# Editing a nanobody against a YcgL domain

The starting design is a 121-residue nanobody set against the strands and loops of CSA49_04185, a YcgL domain-containing protein from a Gammaproteobacteria bacterium. All structures and binding outcomes here come from computation, with nothing measured.

Target: MTEPSVSSKILCSIYRSSKQEGMYIYVPKEQGLEQVPDTLLKKIGTSEHVMDLLLTADRTLARADVNEVMQQLSEQGFYLQMPPGDSLKNSF

Starting nanobody: QVQLQESGGGLEQPGGSLRLSCATSGVTLKLDAIGWYRQAPGKQRELVATFFTYIGEVYADFVEGRFTISRDNAKNTVYLQMNGLRPEDTAVYYCHAGLRRPGSVPVTDYWGQGTQVTVSS

Predicted starting complex, target first:
């Protein structure tokens, strides 16, 4: 019954893409968009702040595994939520 | 024309319950978000509970399991069941919808008039 180490809590900010419906970017609130590559920022377009959200391992997200989101926020400083389907692949 | 009509506010005792309703009409637009925000005197408006199409069902931390958002799509109505009311829940509660035109990316926010919830100290 031994559980892995408890995941941390991450306060994130969620921004909406101005270029693609259903595309969002999550970033740690402290860092904001500072760690997001410029090429990705150009692809997202003007980002509109939607909300701040505290992520924990037990939160449910509609289109993502919260643990995956928290891992990517920790590892690279952002998480890109794609619209349904393969729209990003077609954009490149 | 999009219209949001709140009802169900009122005066309650601590520990009491209220159910807020928001009837929506004019919804030929695509739904991005629908739910509830609140604003107490002297404070900023804050999210209480909202369905976001692409993010999910989101509750503010202060809800602490006391409130439940739900929808009846046949009636175009969203509800907020509020249990365990506290004096700090005293605020104007607003129905919010984030909608977009078909084929459009920008989301437009629509707000109801608000309904007062007062919890006596």
């Amino acid at each position: 019954m031994t559980e892995p180490s408890v995941s941390s809590k991450i306060l994130c900010s969620i921004y909406r893409s101005s270029k693609q419906e259903g595309m969002y970017i999550y970033v740690p609130k402290e860092q904001g968009l500072e760690q997001v590559p410029d090429t990705l920022l150009k692809k997202i377009g003007t980002s509109e702040h939607v909300m701040d959200l505290l992520l924990t391992a037990d939160r449910t997200l509609a289109r993502a595994d919260v643990n995956e989101v928290m891992q990517q926020l920790s590892e690279q400083g952002f998480y890109l939520q794609m619209p349904p389907g393969d729209s990003l692949k077609n954009s490149f | 024309q999009v219209q949001l009509q709140e009802s169900g506010g009122g005066l309650e005792q601590p520990g009491g319950s209220l159910r807020l309703s928001c009837a929506t009409s004019g919804v030929t637009l695509k739904l991005d978000a629908i739910g509830w925000y609140r604003q107490a005197p002297g404070k900023q408006r804050e999210l209480v509970a909202t369905f976001f199409t692409y993010i999910g069902e989101v509750y503010a931390d202060f809800v602490e399991g006391r409130f439940t958002i739900s929808r009846d799509n046949a009636k175009n109505t969203v509800y907020l069941q509020m249990n365990g009311l506290r004096p700090e829940d005293t605020a104007v509660y607003y129905c919010h919808a984030g909608l977009r035109r078909p084929g459009s990316v920008p989301v437009t926010d629509y707000w109801g008039q608000g309904t007062q919830v007062t919890v006596s100290s």

Numbering runs sequentially along each chain, without antibody conventions. The nanobody's CDR1 forms salt bridges with target Arg16 and Glu21. CDR2 lies over target Tyr24 and a greasy patch of Ile14, Val50 and Met51, while CDR3 meets the stretch from Arg16 to Glu21. Each mutant is made from the working design, the best so far, and compared with it.

## D32Y

Binder Asp32 salt-bridges target Arg16 and hydrogen-bonds to Tyr24. Does D32Y gain or lose predicted affinity?

Prediction: It loses a great deal. No reliable pose emerges, probably because tyrosine is bulky and cannot pair with arginine's charge.

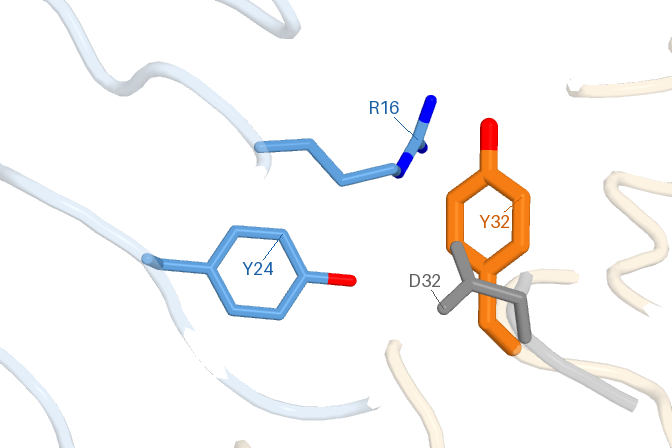
D32Y overlaid on the earlier pose near target Arg16 and Tyr24, with the old side chain gray, the new one orange and target residues blue. Here and below, any dashes link polar atoms that lie close in one sampled model; only those that persist from model to model count as bonds in the text.

## D32I/T53D/Y54N/I55V

Alongside Asp32, these edits replace Thr53, which grazes the target; Tyr54, which contacts target Glu21, Gly22, Tyr24, Arg63, Gln81 and Pro84; and Ile55, which rests on Ile14, Tyr24 and Met51. What do they do to modelled binding?

Prediction: They weaken it sharply, leaving placement uncertain. Lost charge and lost bulk could both contribute.

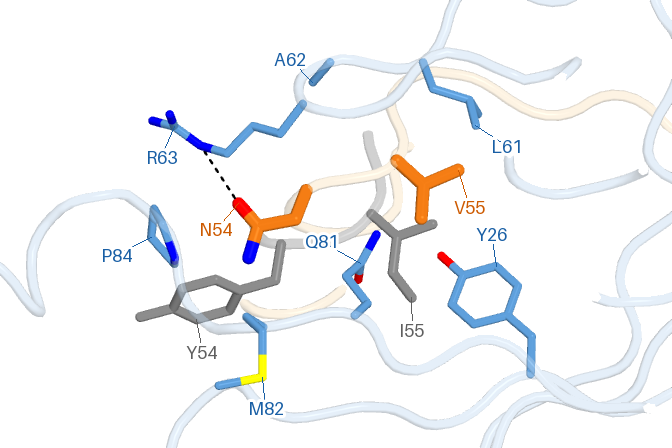
Y54N and I55V near target Tyr26, Ala62, Arg63 and Gln81.

## K30S/Y54G/Y59I/S104D

Besides Tyr54, this changes binder Lys30, which salt-bridges target Glu21, and the peripheral Tyr59 and Ser104. Is predicted binding unaffected?

Prediction: No, it drops steeply, with no dependable pose. Stripping two partners from Glu21 may be responsible.

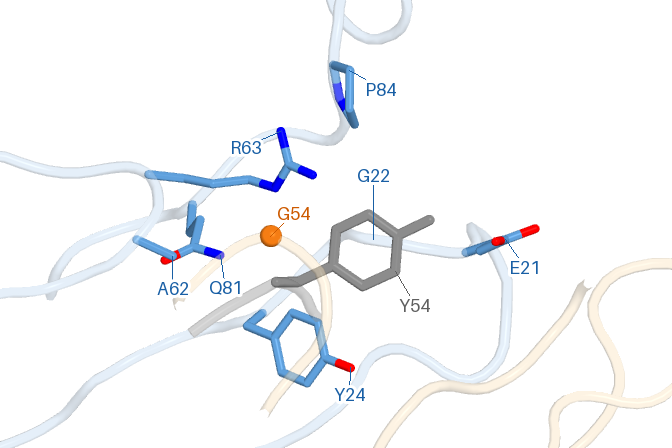
Y54G overlaid on the earlier pose near target Glu21, Tyr24 and Pro84.

## G56N/Y59R/V105G/V107L

Binder Gly56 and Tyr59 skim the target, Val105 lies along target Ser18 to Gln20, and Val107 leans on Arg16. Could these edits boost predicted binding?

Prediction: No, they likely reduce it greatly. Docking is unresolved, and no single edit can be blamed, though glycine removes Val105's packing surface.

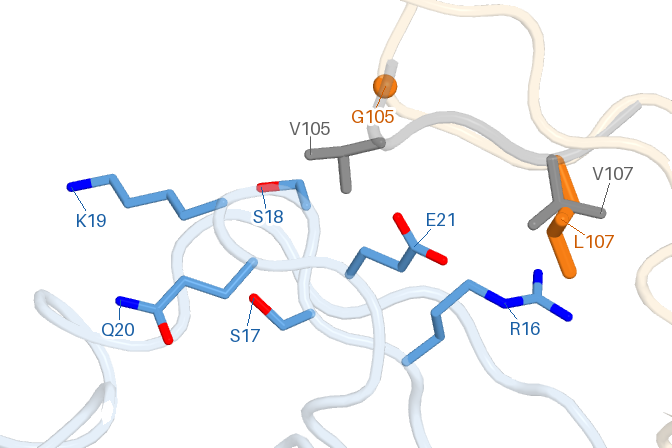
V105G and V107L overlaid on the earlier pose along target Arg16 to Glu21.

## K30H/I55M/G56E/V105N

These edits alter the Lys30 salt bridge, the packing of Ile55 and Val105, and Gly56 beside target Ala62. Do they favor or disfavor modelled binding?

Prediction: They strongly disfavor it, and no convincing complex forms. Histidine is usually uncharged and asparagine is polar, so both pairing and packing may suffer.

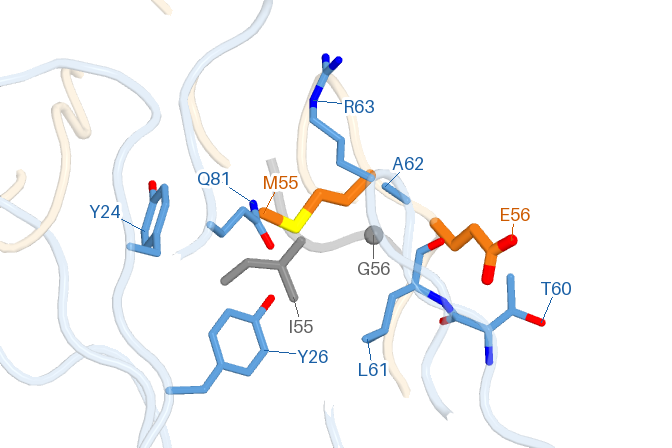
I55M and G56E overlaid on the earlier pose near target Tyr24, Tyr26 and Ala62.

## G56D

Binder Gly56 only brushes target Ala62. Does G56D gain or lose predicted affinity?

Prediction: It loses heavily, with no trustworthy pose. That light contact explains little, but the loop may need glycine's small size or backbone freedom.

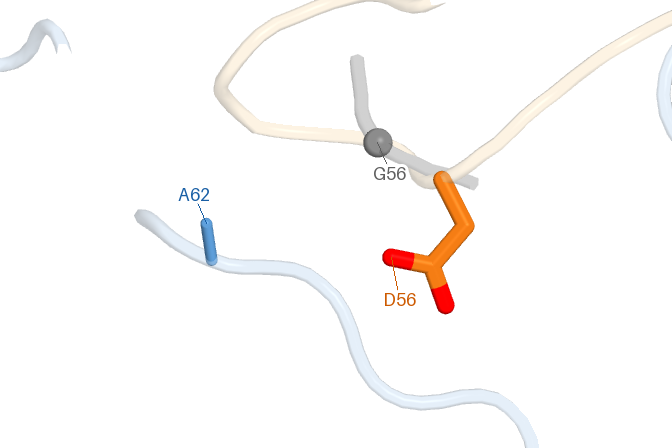
G56D beside target Ala62.

## D32G

This edit removes the binder side chain linking target Arg16 and Tyr24. What does it do to modelled binding?

Prediction: It weakens it severely, leaving the pose unsettled. With small and large replacements both faring badly, the missing carboxylate is the likely cause.

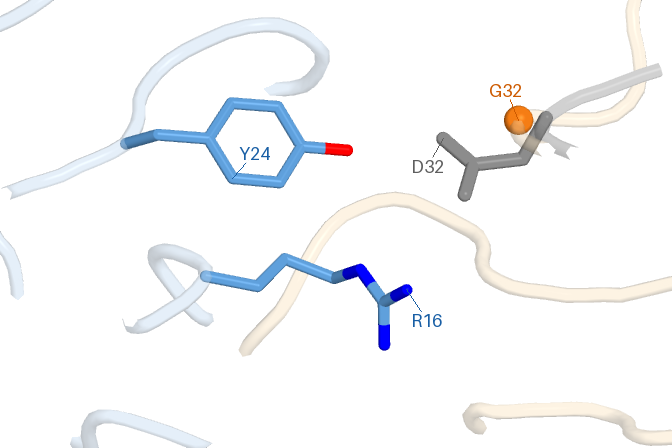
D32G overlaid on the earlier pose near target Arg16 and Tyr24.

## Y54E

Binder Tyr54 hydrogen-bonds to target Glu21 and spreads across Gly22, Tyr24, Arg63 and Pro84. Would Y54E leave predicted binding unaffected?

Prediction: No, it would fall a long way. Placement becomes unreliable, plausibly because the ring is gone and the new acid could repel Glu21.

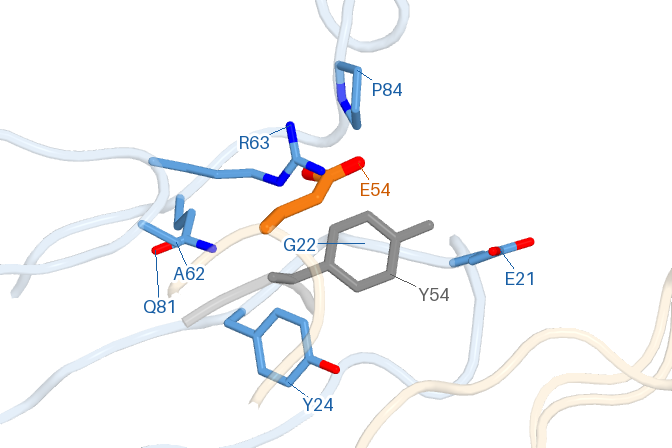
Y54E overlaid on the earlier pose near target Glu21, Tyr24 and Arg63.

## F52V

Binder Phe52 sits against target Val50 and Met51. Could F52V boost predicted binding?

Prediction: No, it likely cuts it drastically, and no clear pose remains. Valine may be too short to fill the ring's space.

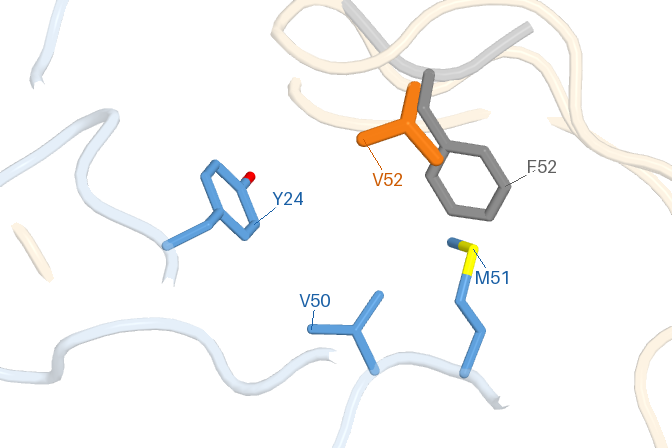
F52V near target Tyr24, Val50 and Met51.

## Y54I

Binder Tyr54 offers the target both a flat ring and a hydroxyl. Does Y54I favor or disfavor modelled binding?

Prediction: It disfavors it markedly, with docking left in doubt. Hydrophobicity alone apparently cannot replace the ring's shape and the hydrogen bond to target Glu21.

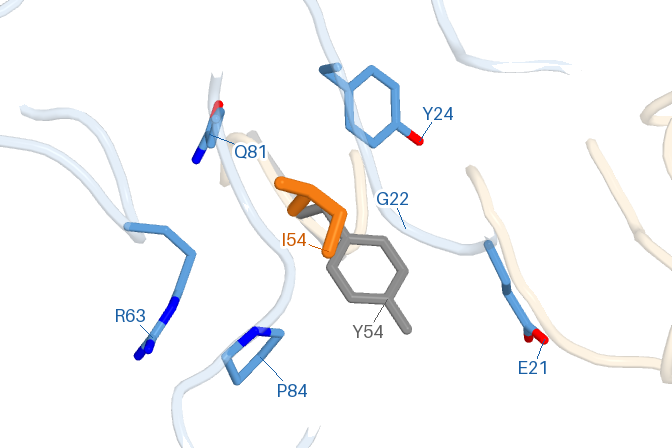
Y54I near target Glu21, Tyr24 and Pro84.

## T53I

Binder Thr53 makes glancing contact with target Ala62 and Arg63. Does T53I gain or lose predicted affinity?

Prediction: It gains, and this mutant becomes the working design. Ile53 just grazes target Ala62 and Lys89, so contacts do not explain the gain. It may help shape CDR2.

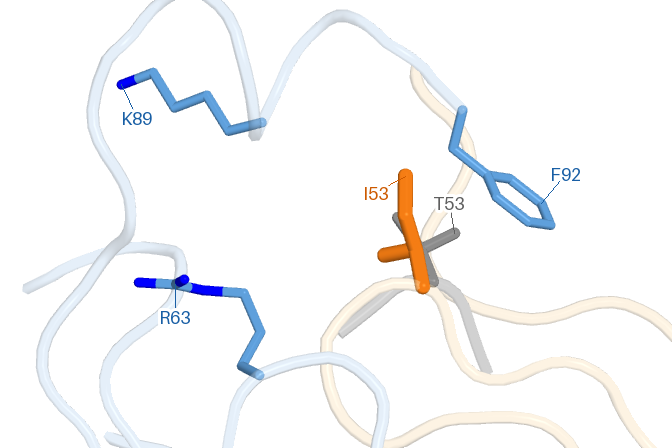
T53I near target Arg63, Lys89 and Phe92.

## F51P/I53V/I55L/S104T

Binder Phe51 has no lasting target contact, and Ile53 and Ser104 have only light ones. Ile55 combines hydrophobic packing with a backbone hydrogen bond to target Ala62. What do these edits do to modelled binding?

Prediction: They weaken it greatly, yielding no reliable complex. Proline might distort CDR2, though it is never tried alone.

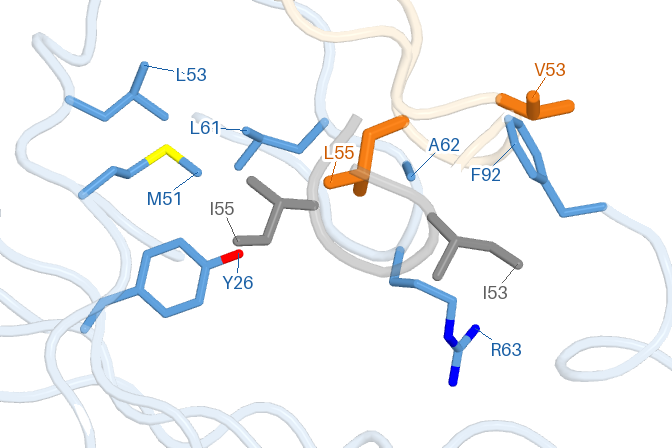
I55L and I53V overlaid on the earlier pose near target Met51, Leu53 and Ala62.

## D32Y/Y54S/R100H/V107Y

Along with Asp32, Tyr54 and Val107, this replaces binder Arg100, which salt-bridges target Glu21 but sits near the like-charged Arg16. Is predicted binding unaffected?

Prediction: No, it plunges, and the pose is uncertain. D32Y was already very costly alone, so this says little about the CDR3 edits.

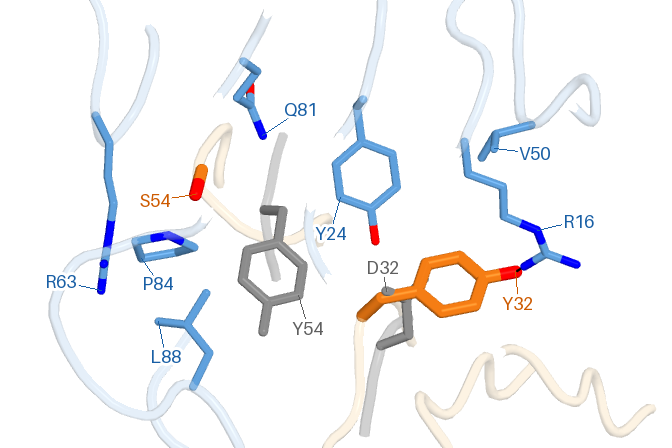
Y54S and D32Y near target Arg16, Tyr24 and Pro84.

## V58I

Binder Val58 nestles against target Met51 and Leu53. Could V58I boost predicted binding?

Prediction: No, it likely reduces it substantially, with no dependable placement. The contacts give no clear reason why one extra carbon costs so much here.

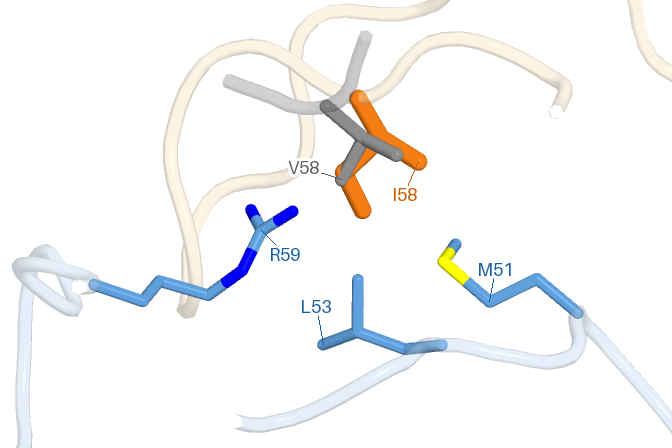
V58I near target Met51, Leu53 and Arg59.

## K30R/D32E/A33S/V58I

Binder Lys30 pairs with target Glu21, Asp32 with Arg16 and Tyr24, and Val58 with Met51 and Leu53. Ala33 has no persistent contact. Do these edits favor or disfavor modelled binding?

Prediction: They favor it, and all four enter the working design. Arg30 and Glu32 keep the salt bridges, Glu32 still bonds to Tyr24, Ile58 covers the same patch, and Ser33 stays clear. Binder Asp109 also loses its unfavorable closeness to target Glu48.

The longer charged side chains may allow a better fit, but no edit earns individual credit. Since V58I fared badly alone, its effect seems to depend on context.

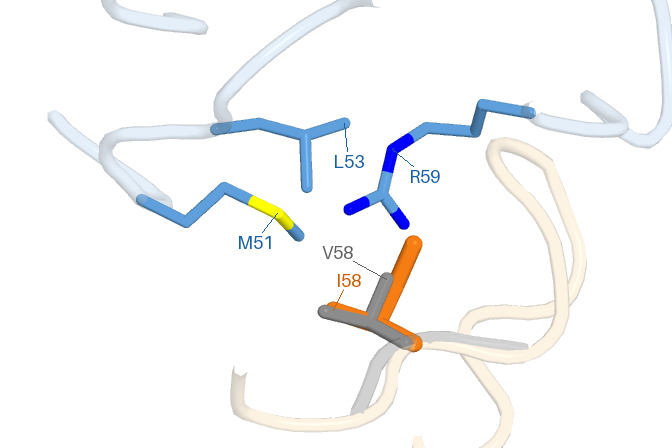
V58I in the combined mutant, near target Met51, Leu53 and Arg59.

## I58S

Binder Ile58 covers target Met51 and Leu53. Does I58S gain or lose predicted affinity?

Prediction: It loses a lot. Ser58 only skims Met51 and Asp52, and binder Tyr54 stops packing against target Glu21. Binder Arg30 gains packing on Glu21 and Glu57 gains a backbone hydrogen bond to target Arg59, but these apparently cannot repay the lost hydrophobic contact.

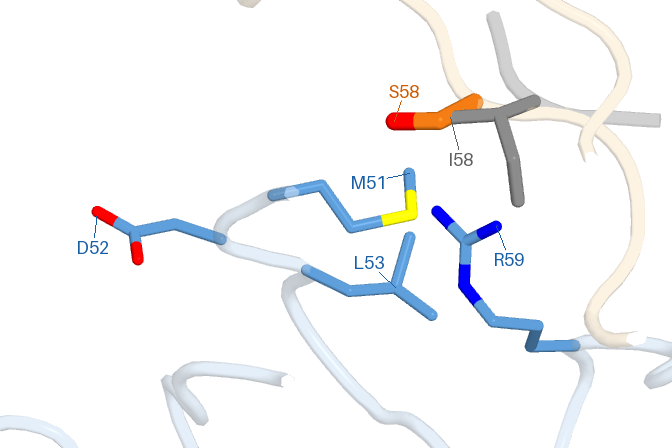
I58S near target Met51, Asp52, Leu53 and Arg59.

## F52H

Binder Phe52 still rests on target Val50 and Met51. What does F52H do to modelled binding?

Prediction: It strengthens it, and the edit is kept. His52 lies against target Tyr24 instead. Binder Asp61 packs against Leu54 and regains its starting salt bridge with target Arg59, although the Asp109–Glu48 proximity returns. Histidine keeps the flat ring that valine lacked, which may be what this position needs.

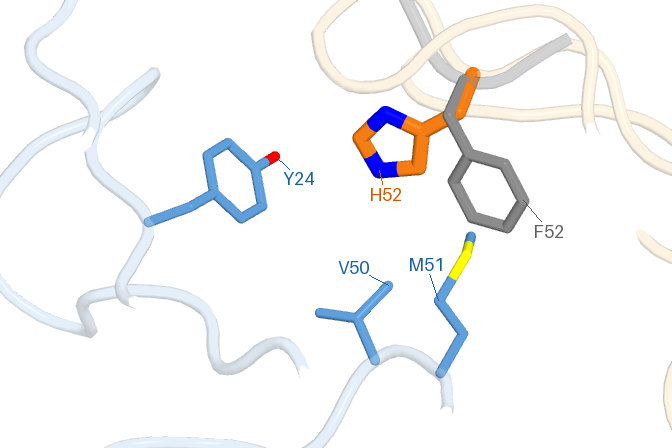
F52H near target Tyr24, Val50 and Met51.

## What the target wants

The best design overall carries K30R/D32E/A33S/F52H/T53I/V58I. It has a confidently modelled interface and is predicted to bind far better than the start.

Final nanobody: QVQLQESGGGLEQPGGSLRLSCATSGVTLRLESIGWYRQAPGKQRELVATFHIYIGEIYADFVEGRFTISRDNAKNTVYLQMNGLRPEDTAVYYCHAGLRRPGSVPVTDYWGQGTQVTVSS

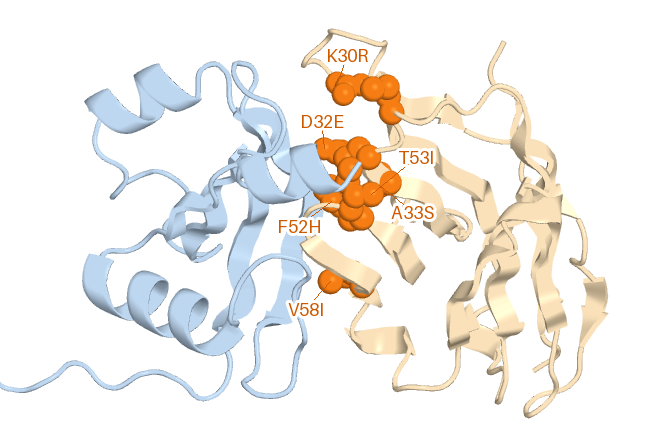
The final complex, with the target pale blue, the binder pale orange and side chains changed from the start as orange spheres.

The predictions favor complementary charges in CDR1: an acid at binder position 32 for target Arg16 and Tyr24, and a base at 30 for Glu21, though position 30 is never edited alone.

In CDR2 they favor a ring at 52, preferably histidine, isoleucine at 53, tyrosine at 54 and glycine at 56. Target Met51 and its neighbors suit hydrophobic cover from Ile55 and position 58, where the choice of valine or isoleucine depends on the accompanying edits. Binder Asp61, Arg100, Val105 and Val107 complete the main contacts, but their individual worth is untested.

The predictions argue against removing the acid at 32, replacing Tyr54, putting valine at 52, adding an acid at 56, or making 58 small and polar.